# A nanobody interface with cytochrome b

The starting design was a 122-residue nanobody (VHH) set against cytochrome b from the Rhizobium/Agrobacterium group, or possibly a single domain of that protein. All structures and binding outcomes described here are computational predictions, not experimental measurements.

Target sequence: METVVYGFQISPDFDDEFVFAATQERCQEECVQHRNDILTSSDQYGAHNPLGAMAIYRFTLKSLSTNELLTVLNDEHLDLLKNAVVERKLVAVVAE

Starting nanobody: QVQLQESGGGLVQAGGSLRLSCAVSGSVSRPVIMDWYRQAPGKQRELVASLITSDNTSYADSVKGRFTITRDNAKNTVYLQMNSLKPEDTAVYYCHALRYTYRRGYSPENYWGQGTQVTVSS

Residues are numbered sequentially along each chain, without an antibody numbering scheme. In CDR1, R30 lay against target F14 and formed salt bridges with target D16 and E17, while V32 touched target I38. CDR2 reached the target loops around P12, D13 and N49. In CDR3, Y100 rested on the target helix carrying H34, D37, I38 and S41, and Y102 met target strand residue V19.

Each step was built on, and compared with, the best design so far, called the reference. All substitutions were in the nanobody.

## CDR1 and CDR3

The first step, V32→E, was expected to reduce affinity. Valine had packed against target I38, whereas the glutamate variant could not be placed reliably. A charged group beside a hydrophobic side chain probably pays for shedding water and gains little in return.

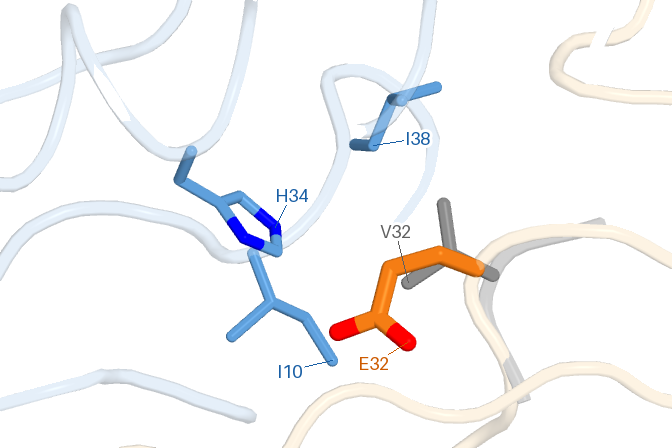
V32→E near target I10, H34 and I38, with the old side chain gray, the new one orange and target residues blue, as in all close-ups. In every panel, a dashed line is a polar contact in that particular model; the text follows the consensus of the predictions, so the two can differ.

Y102→H left the ranking essentially unchanged. The smaller ring kept tyrosine's contact with target V19, suggesting that either polar aromatic group could serve there. The starting design remained the reference.

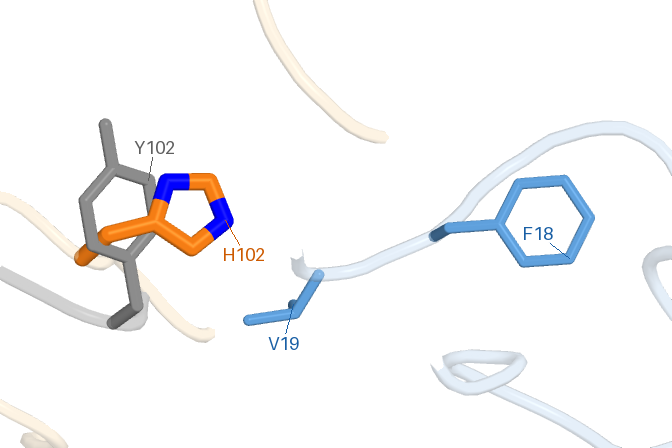
Y102→H beside target F18 and V19.

S29→D/R30→P/L98→M/P108→I also ranked about level and was not kept. Proline gave up arginine's salt bridges but packed against target I10, F14 and E17, while D29 brought a like charge near target E17. M98 settled against target S41, which I108 only grazed. Added packing may have offset the poorer electrostatics.

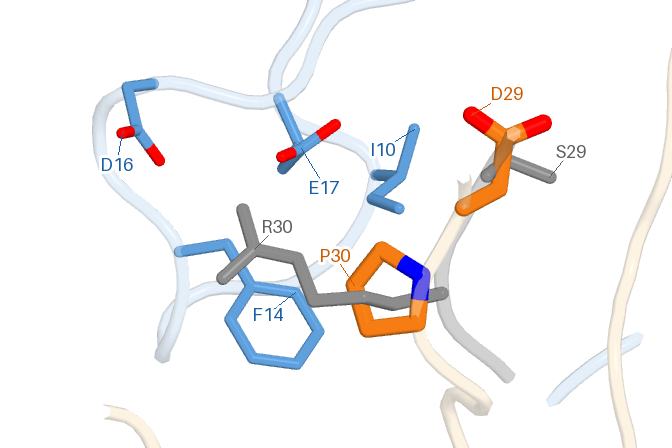
R30→P and S29→D with target I10, F14, D16 and E17.

## CDR2 and the target helix

S27→Q/T53→R ranked lower, and the model found no dependable binding mode. S27 had only brushed target H77, but T53 had sat against target P12 and D13. A long arginine may have crowded that loop, although the two substitutions were not tested separately.

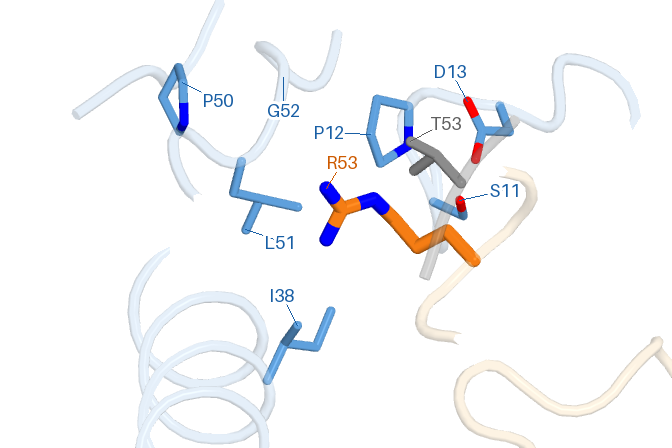
T53→R among target S11, P12, D13, I38, P50, L51 and G52.

I52→L/Y100→F was expected to enhance affinity and became the reference. Isoleucine had packed against target I38, and leucine extended that contact to target S42 and L51. Phenylalanine lost tyrosine's hydrogen bonds to target S41 and the D37 backbone, yet lay against H34, D37, I38 and S41 of the helix. Together, the pair suggested that nonpolar fit could outweigh those hydrogen bonds.

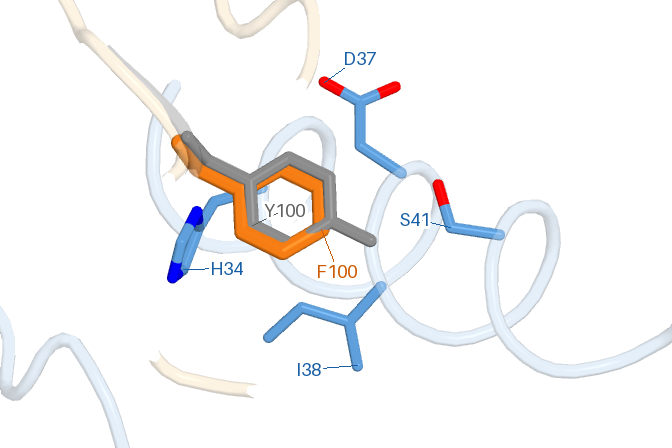
Y100→F against target H34, D37, I38 and S41.

The next step, D55→S/Y106→R, ranked higher and was carried forward. D55 had no persistent contact in the reference, whereas serine hydrogen-bonded to the backbone of target P50 and L51, plausibly because its hydroxyl can donate where a carboxylate cannot. At position 106, a hydrogen bond to target E30 and packing on target E30, Q33 and H34 gave way to salt bridges with target E30 and D37. Either substitution could have supplied the gain.

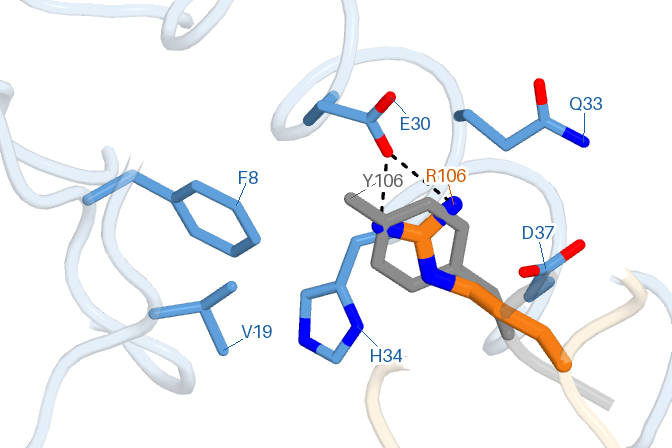
Y106→R with target F8, V19, E30, Q33, H34 and D37.

## CDR1 and CDR2 at the target loops

With R30→A/V32→I/S54→N/S55→G, the design ranked far lower and had no reliable pose. Alanine could not reproduce R30's salt bridges to target D16 and E17, and glycine lacked the hydroxyl of S55. The step also altered V32, which packed on target I10 and I38, and S54, which hydrogen-bonded to target D13. With so much disturbed, no single cause could be assigned.

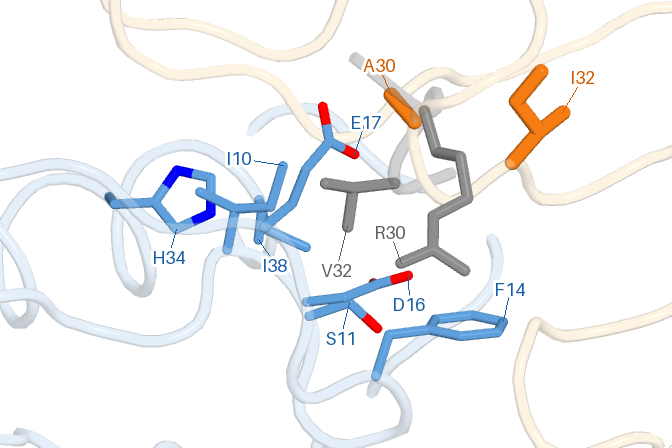
R30→A and V32→I with target I10, S11, F14, D16, E17, H34 and I38.

R30→G/S50→A/N56→K/R106→Y was expected to reduce affinity greatly, and its placement was likewise uncertain. It removed both arginines that had paired with target acids. It also replaced N56, which had hydrogen-bonded to target Q44 and the N49 backbone, while S50 had only skimmed target S42. The combined loss of polar contacts was a likely explanation.

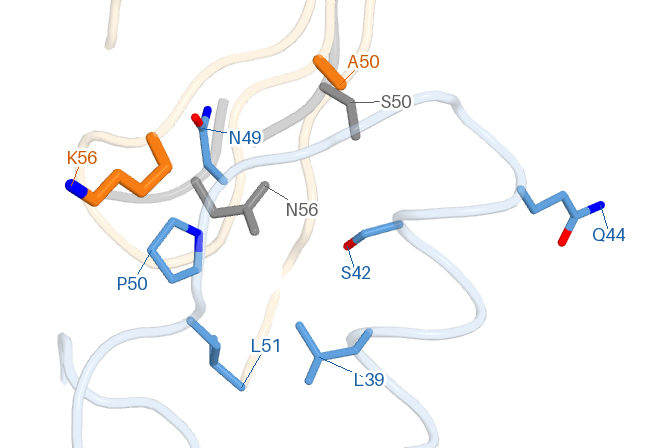
N56→K and S50→A near target L39, S42, Q44, N49, P50 and L51.

T53→L/S55→N/N56→D/Y102→R fell far down the ranking, with no convincing complex. The three CDR2 residues it replaced had all hydrogen-bonded to the target backbone between N49 and L51. Leucine has no side-chain donor, and aspartate lacks the one in asparagine, so that network may have failed. Arginine also put a charge where Y102 had packed on target V19 and H34.

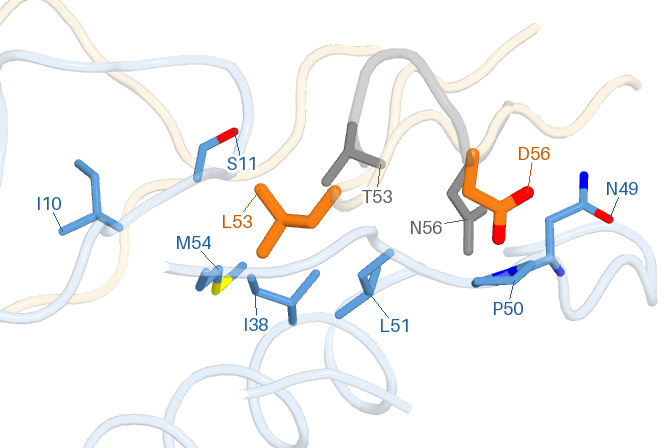
N56→D and T53→L, overlaid on the earlier design's pose, with target I10, S11, I38, N49, P50, L51 and M54.

S29→G made no appreciable difference to predicted affinity and was not retained. Both residues merely brushed target E17. The pose shifted, with nanobody I33 trading its contact with target I38 for one with target Y45, but the exchange brought no net benefit.

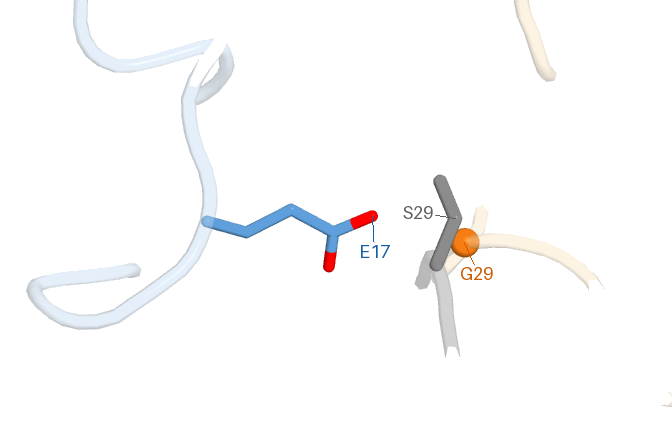
S29→G beside target E17.

## CDR3 and the strand and helix surfaces

Y102→F ranked higher and gave a new reference. Tyrosine had touched target V19 and H34, and phenylalanine added target F8 and I10, while nanobody L52 gained a contact with target L39. Only a hydroxyl had been removed, so this largely hydrophobic patch may have been a poor place for a polar group. That reading also fitted the lack of improvement with histidine.

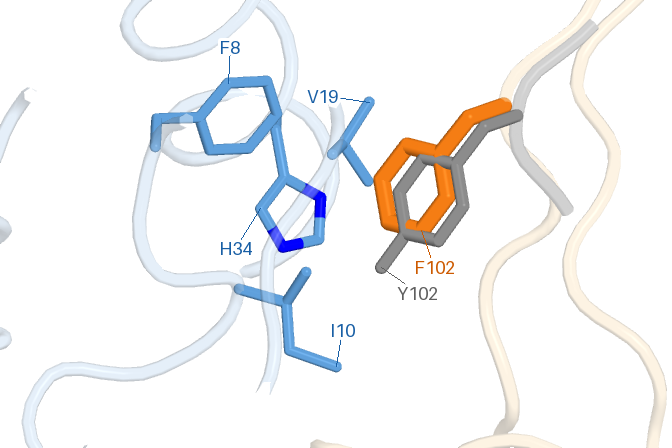
Y102→F with target F8, I10, V19 and H34.

V28→S/T53→S/L98→I/R106→N was expected to enhance affinity further, and all four substitutions were adopted. S53 kept threonine's contact with target P12 and its hydrogen bond to the target L51 backbone. I98 packed against target S41, which leucine had only grazed. R106 no longer held a steady contact in the reference, whereas asparagine hydrogen-bonded to target D37.

S28 came lightly against target E17, where valine had made no lasting contact, and nanobody I33 gained packing on target S41 and S42. The improvement may have reflected a closer overall fit.

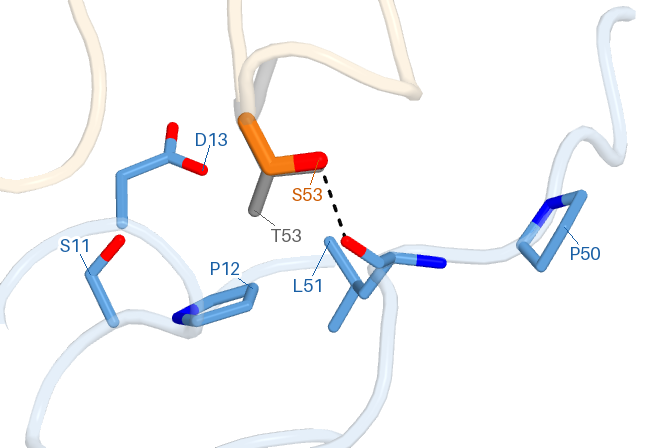
T53→S with target S11, P12, D13, P50 and L51.

## The acidic loop and neighboring contacts

S29→G/R30→K/S54→G/S55→Y ranked below the reference. Lysine kept the salt bridge to target D16 but lost the one to E17, and G54 retained only a backbone hydrogen bond to target D13. Y55 exchanged serine's hydrogen bonds for packing on target P12, L51 and G52. Since S29→G had been neutral alone, the lost polar contacts were the likelier cause.

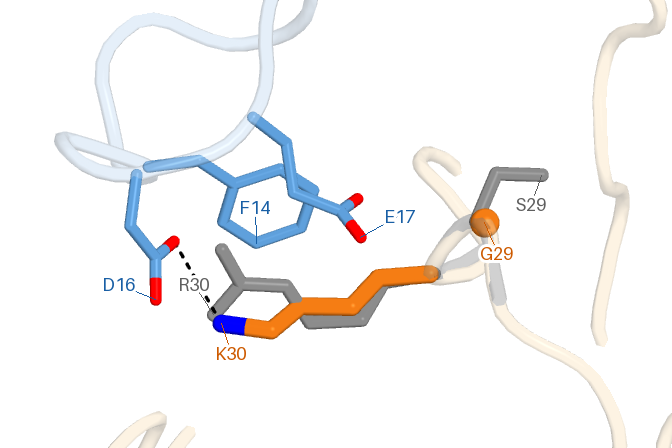
R30→K and S29→G near target F14, D16 and E17.

A reduction in affinity was also predicted for R30→S/F100→Y. Serine still touched target F14 and hydrogen-bonded to target E17, but both salt bridges were gone. Tyrosine regained its hydrogen bond to target S41 while losing packing on target D37, and nanobody I33 lost its contacts with target S41 and S42. Either the missing charge or the looser helix contact could have been responsible.

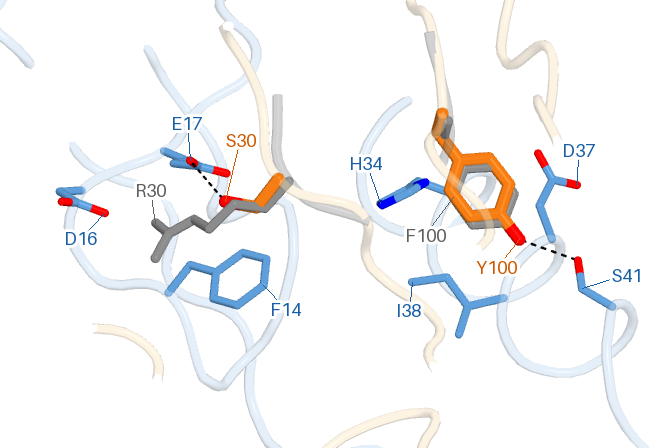
F100→Y and R30→S with target F14, D16, E17, H34, D37, I38 and S41.

V32→M/T57→N ranked lower. Methionine kept the contact with target I38 but touched S11 in place of I10, while position 57 stayed peripheral. Nanobody S50 and S58 lost packing on target Q44, and I98 lost it on target S41. The longer side chain at position 32 may have unsettled the fit.

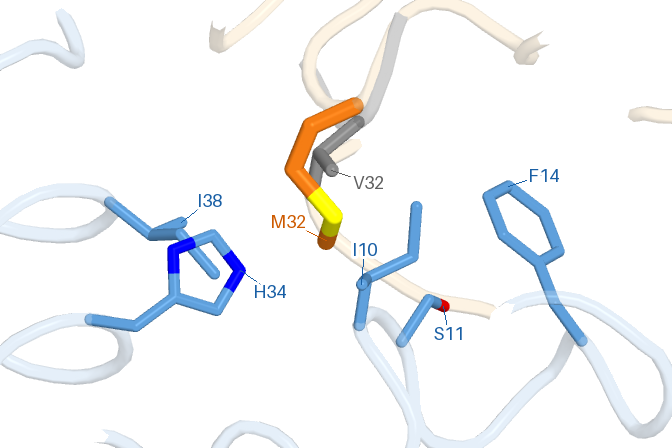
V32→M among target I10, S11, F14, H34 and I38.

P31→E was expected to reduce affinity. Both residues only grazed target F14, so direct contact did not explain the result, although nanobody I33 and S50 lost packing on target S42 and Q44, respectively. Proline may have held CDR1 in shape, or the added negative charge may have been unwelcome near an acidic loop.

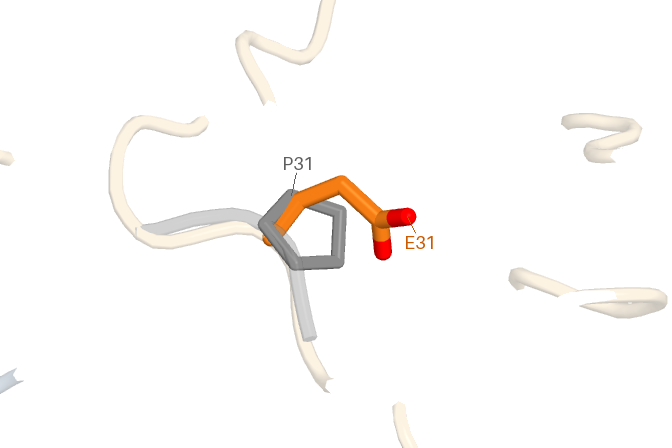
Close-up of P31→E, with no target residue near enough to be drawn.

S29→K/S53→K ranked far lower and yielded no trustworthy pose. S29 had been marginal, but S53 had fitted against target P12 and hydrogen-bonded to the target L51 backbone. As with arginine and leucine earlier, a larger residue at position 53 accompanied loss of the pose, suggesting limited room there.

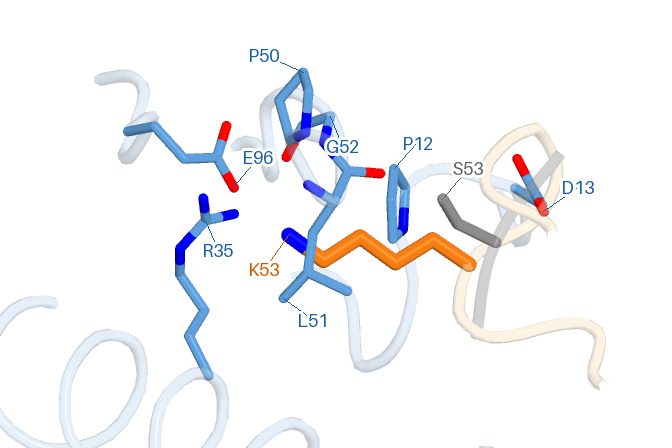
S53→K, overlaid on the earlier design's pose, with target P12, D13, R35, P50, L51, G52 and E96.

F102→G left the ranking about the same and was not adopted. Glycine scarcely touched target F8, I10, V19 and H34, where the ring had packed. Nanobody R104 gained a salt bridge with target E30, though it also approached the like charge of target R26. The new bridge may have compensated, or phenylalanine's earlier advantage may have come more from removing a polar group than from added packing.

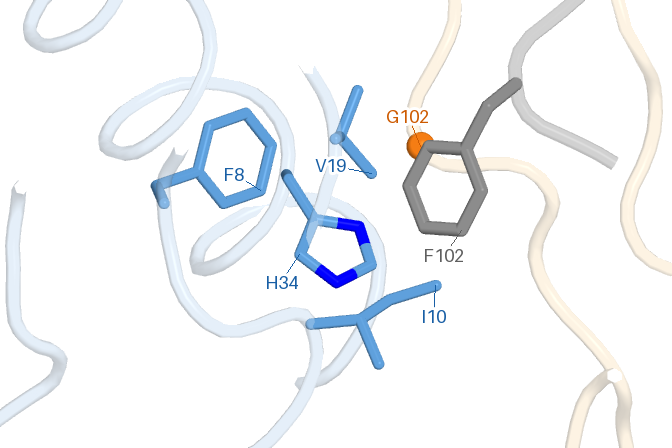
F102→G with target F8, I10, V19 and H34.

## What the predictions favored

The best design carried V28→S/I52→L/T53→S/D55→S/L98→I/Y100→F/Y102→F/Y106→N. It ranked far higher than the start and had a confidently modelled interface.

Final nanobody: QVQLQESGGGLVQAGGSLRLSCAVSGSSSRPVIMDWYRQAPGKQRELVASLLSSSNTSYADSVKGRFTITRDNAKNTVYLQMNSLKPEDTAVYYCHAIRFTFRRGNSPENYWGQGTQVTVSS

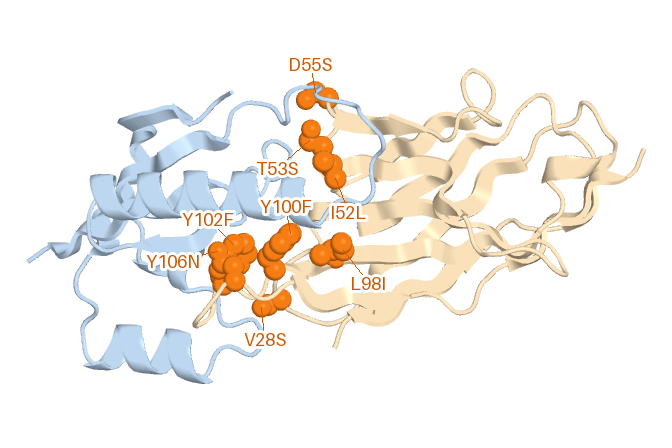
The whole final complex, with the target pale blue, the nanobody pale orange and side chains that differ from the start as orange spheres.

The predictions favored nonpolar packing around target I38 and its helix, supplied by nanobody V32, I33, L52, I98 and F100. Nanobody F102 covered the adjoining patch at target F8, I10 and V19. It outranked tyrosine, but the ring was not essential, since glycine did about as well.

Against the target loops, they favored small polar CDR2 residues. Nanobody S53, S55 and N56 hydrogen-bonded to the target backbone from N49 to L51, and nanobody S54 engaged target D13. Nanobody R30 complemented target D16 and E17, while N106 offered a hydrogen bond to target D37. Most of these preferences rested on grouped substitutions and were therefore tentative.

The clearest choices to avoid were glutamate at nanobody positions 31 and 32, each unfavorable alone. Larger residues at position 53 and replacements for N56 appeared only in lower-ranked designs. So did replacements for R30, except for one combination containing proline. Overall, the models favored a close nonpolar fit on the helix, short hydrogen-bonding side chains along the loop backbone, and a positive charge facing the acidic loop.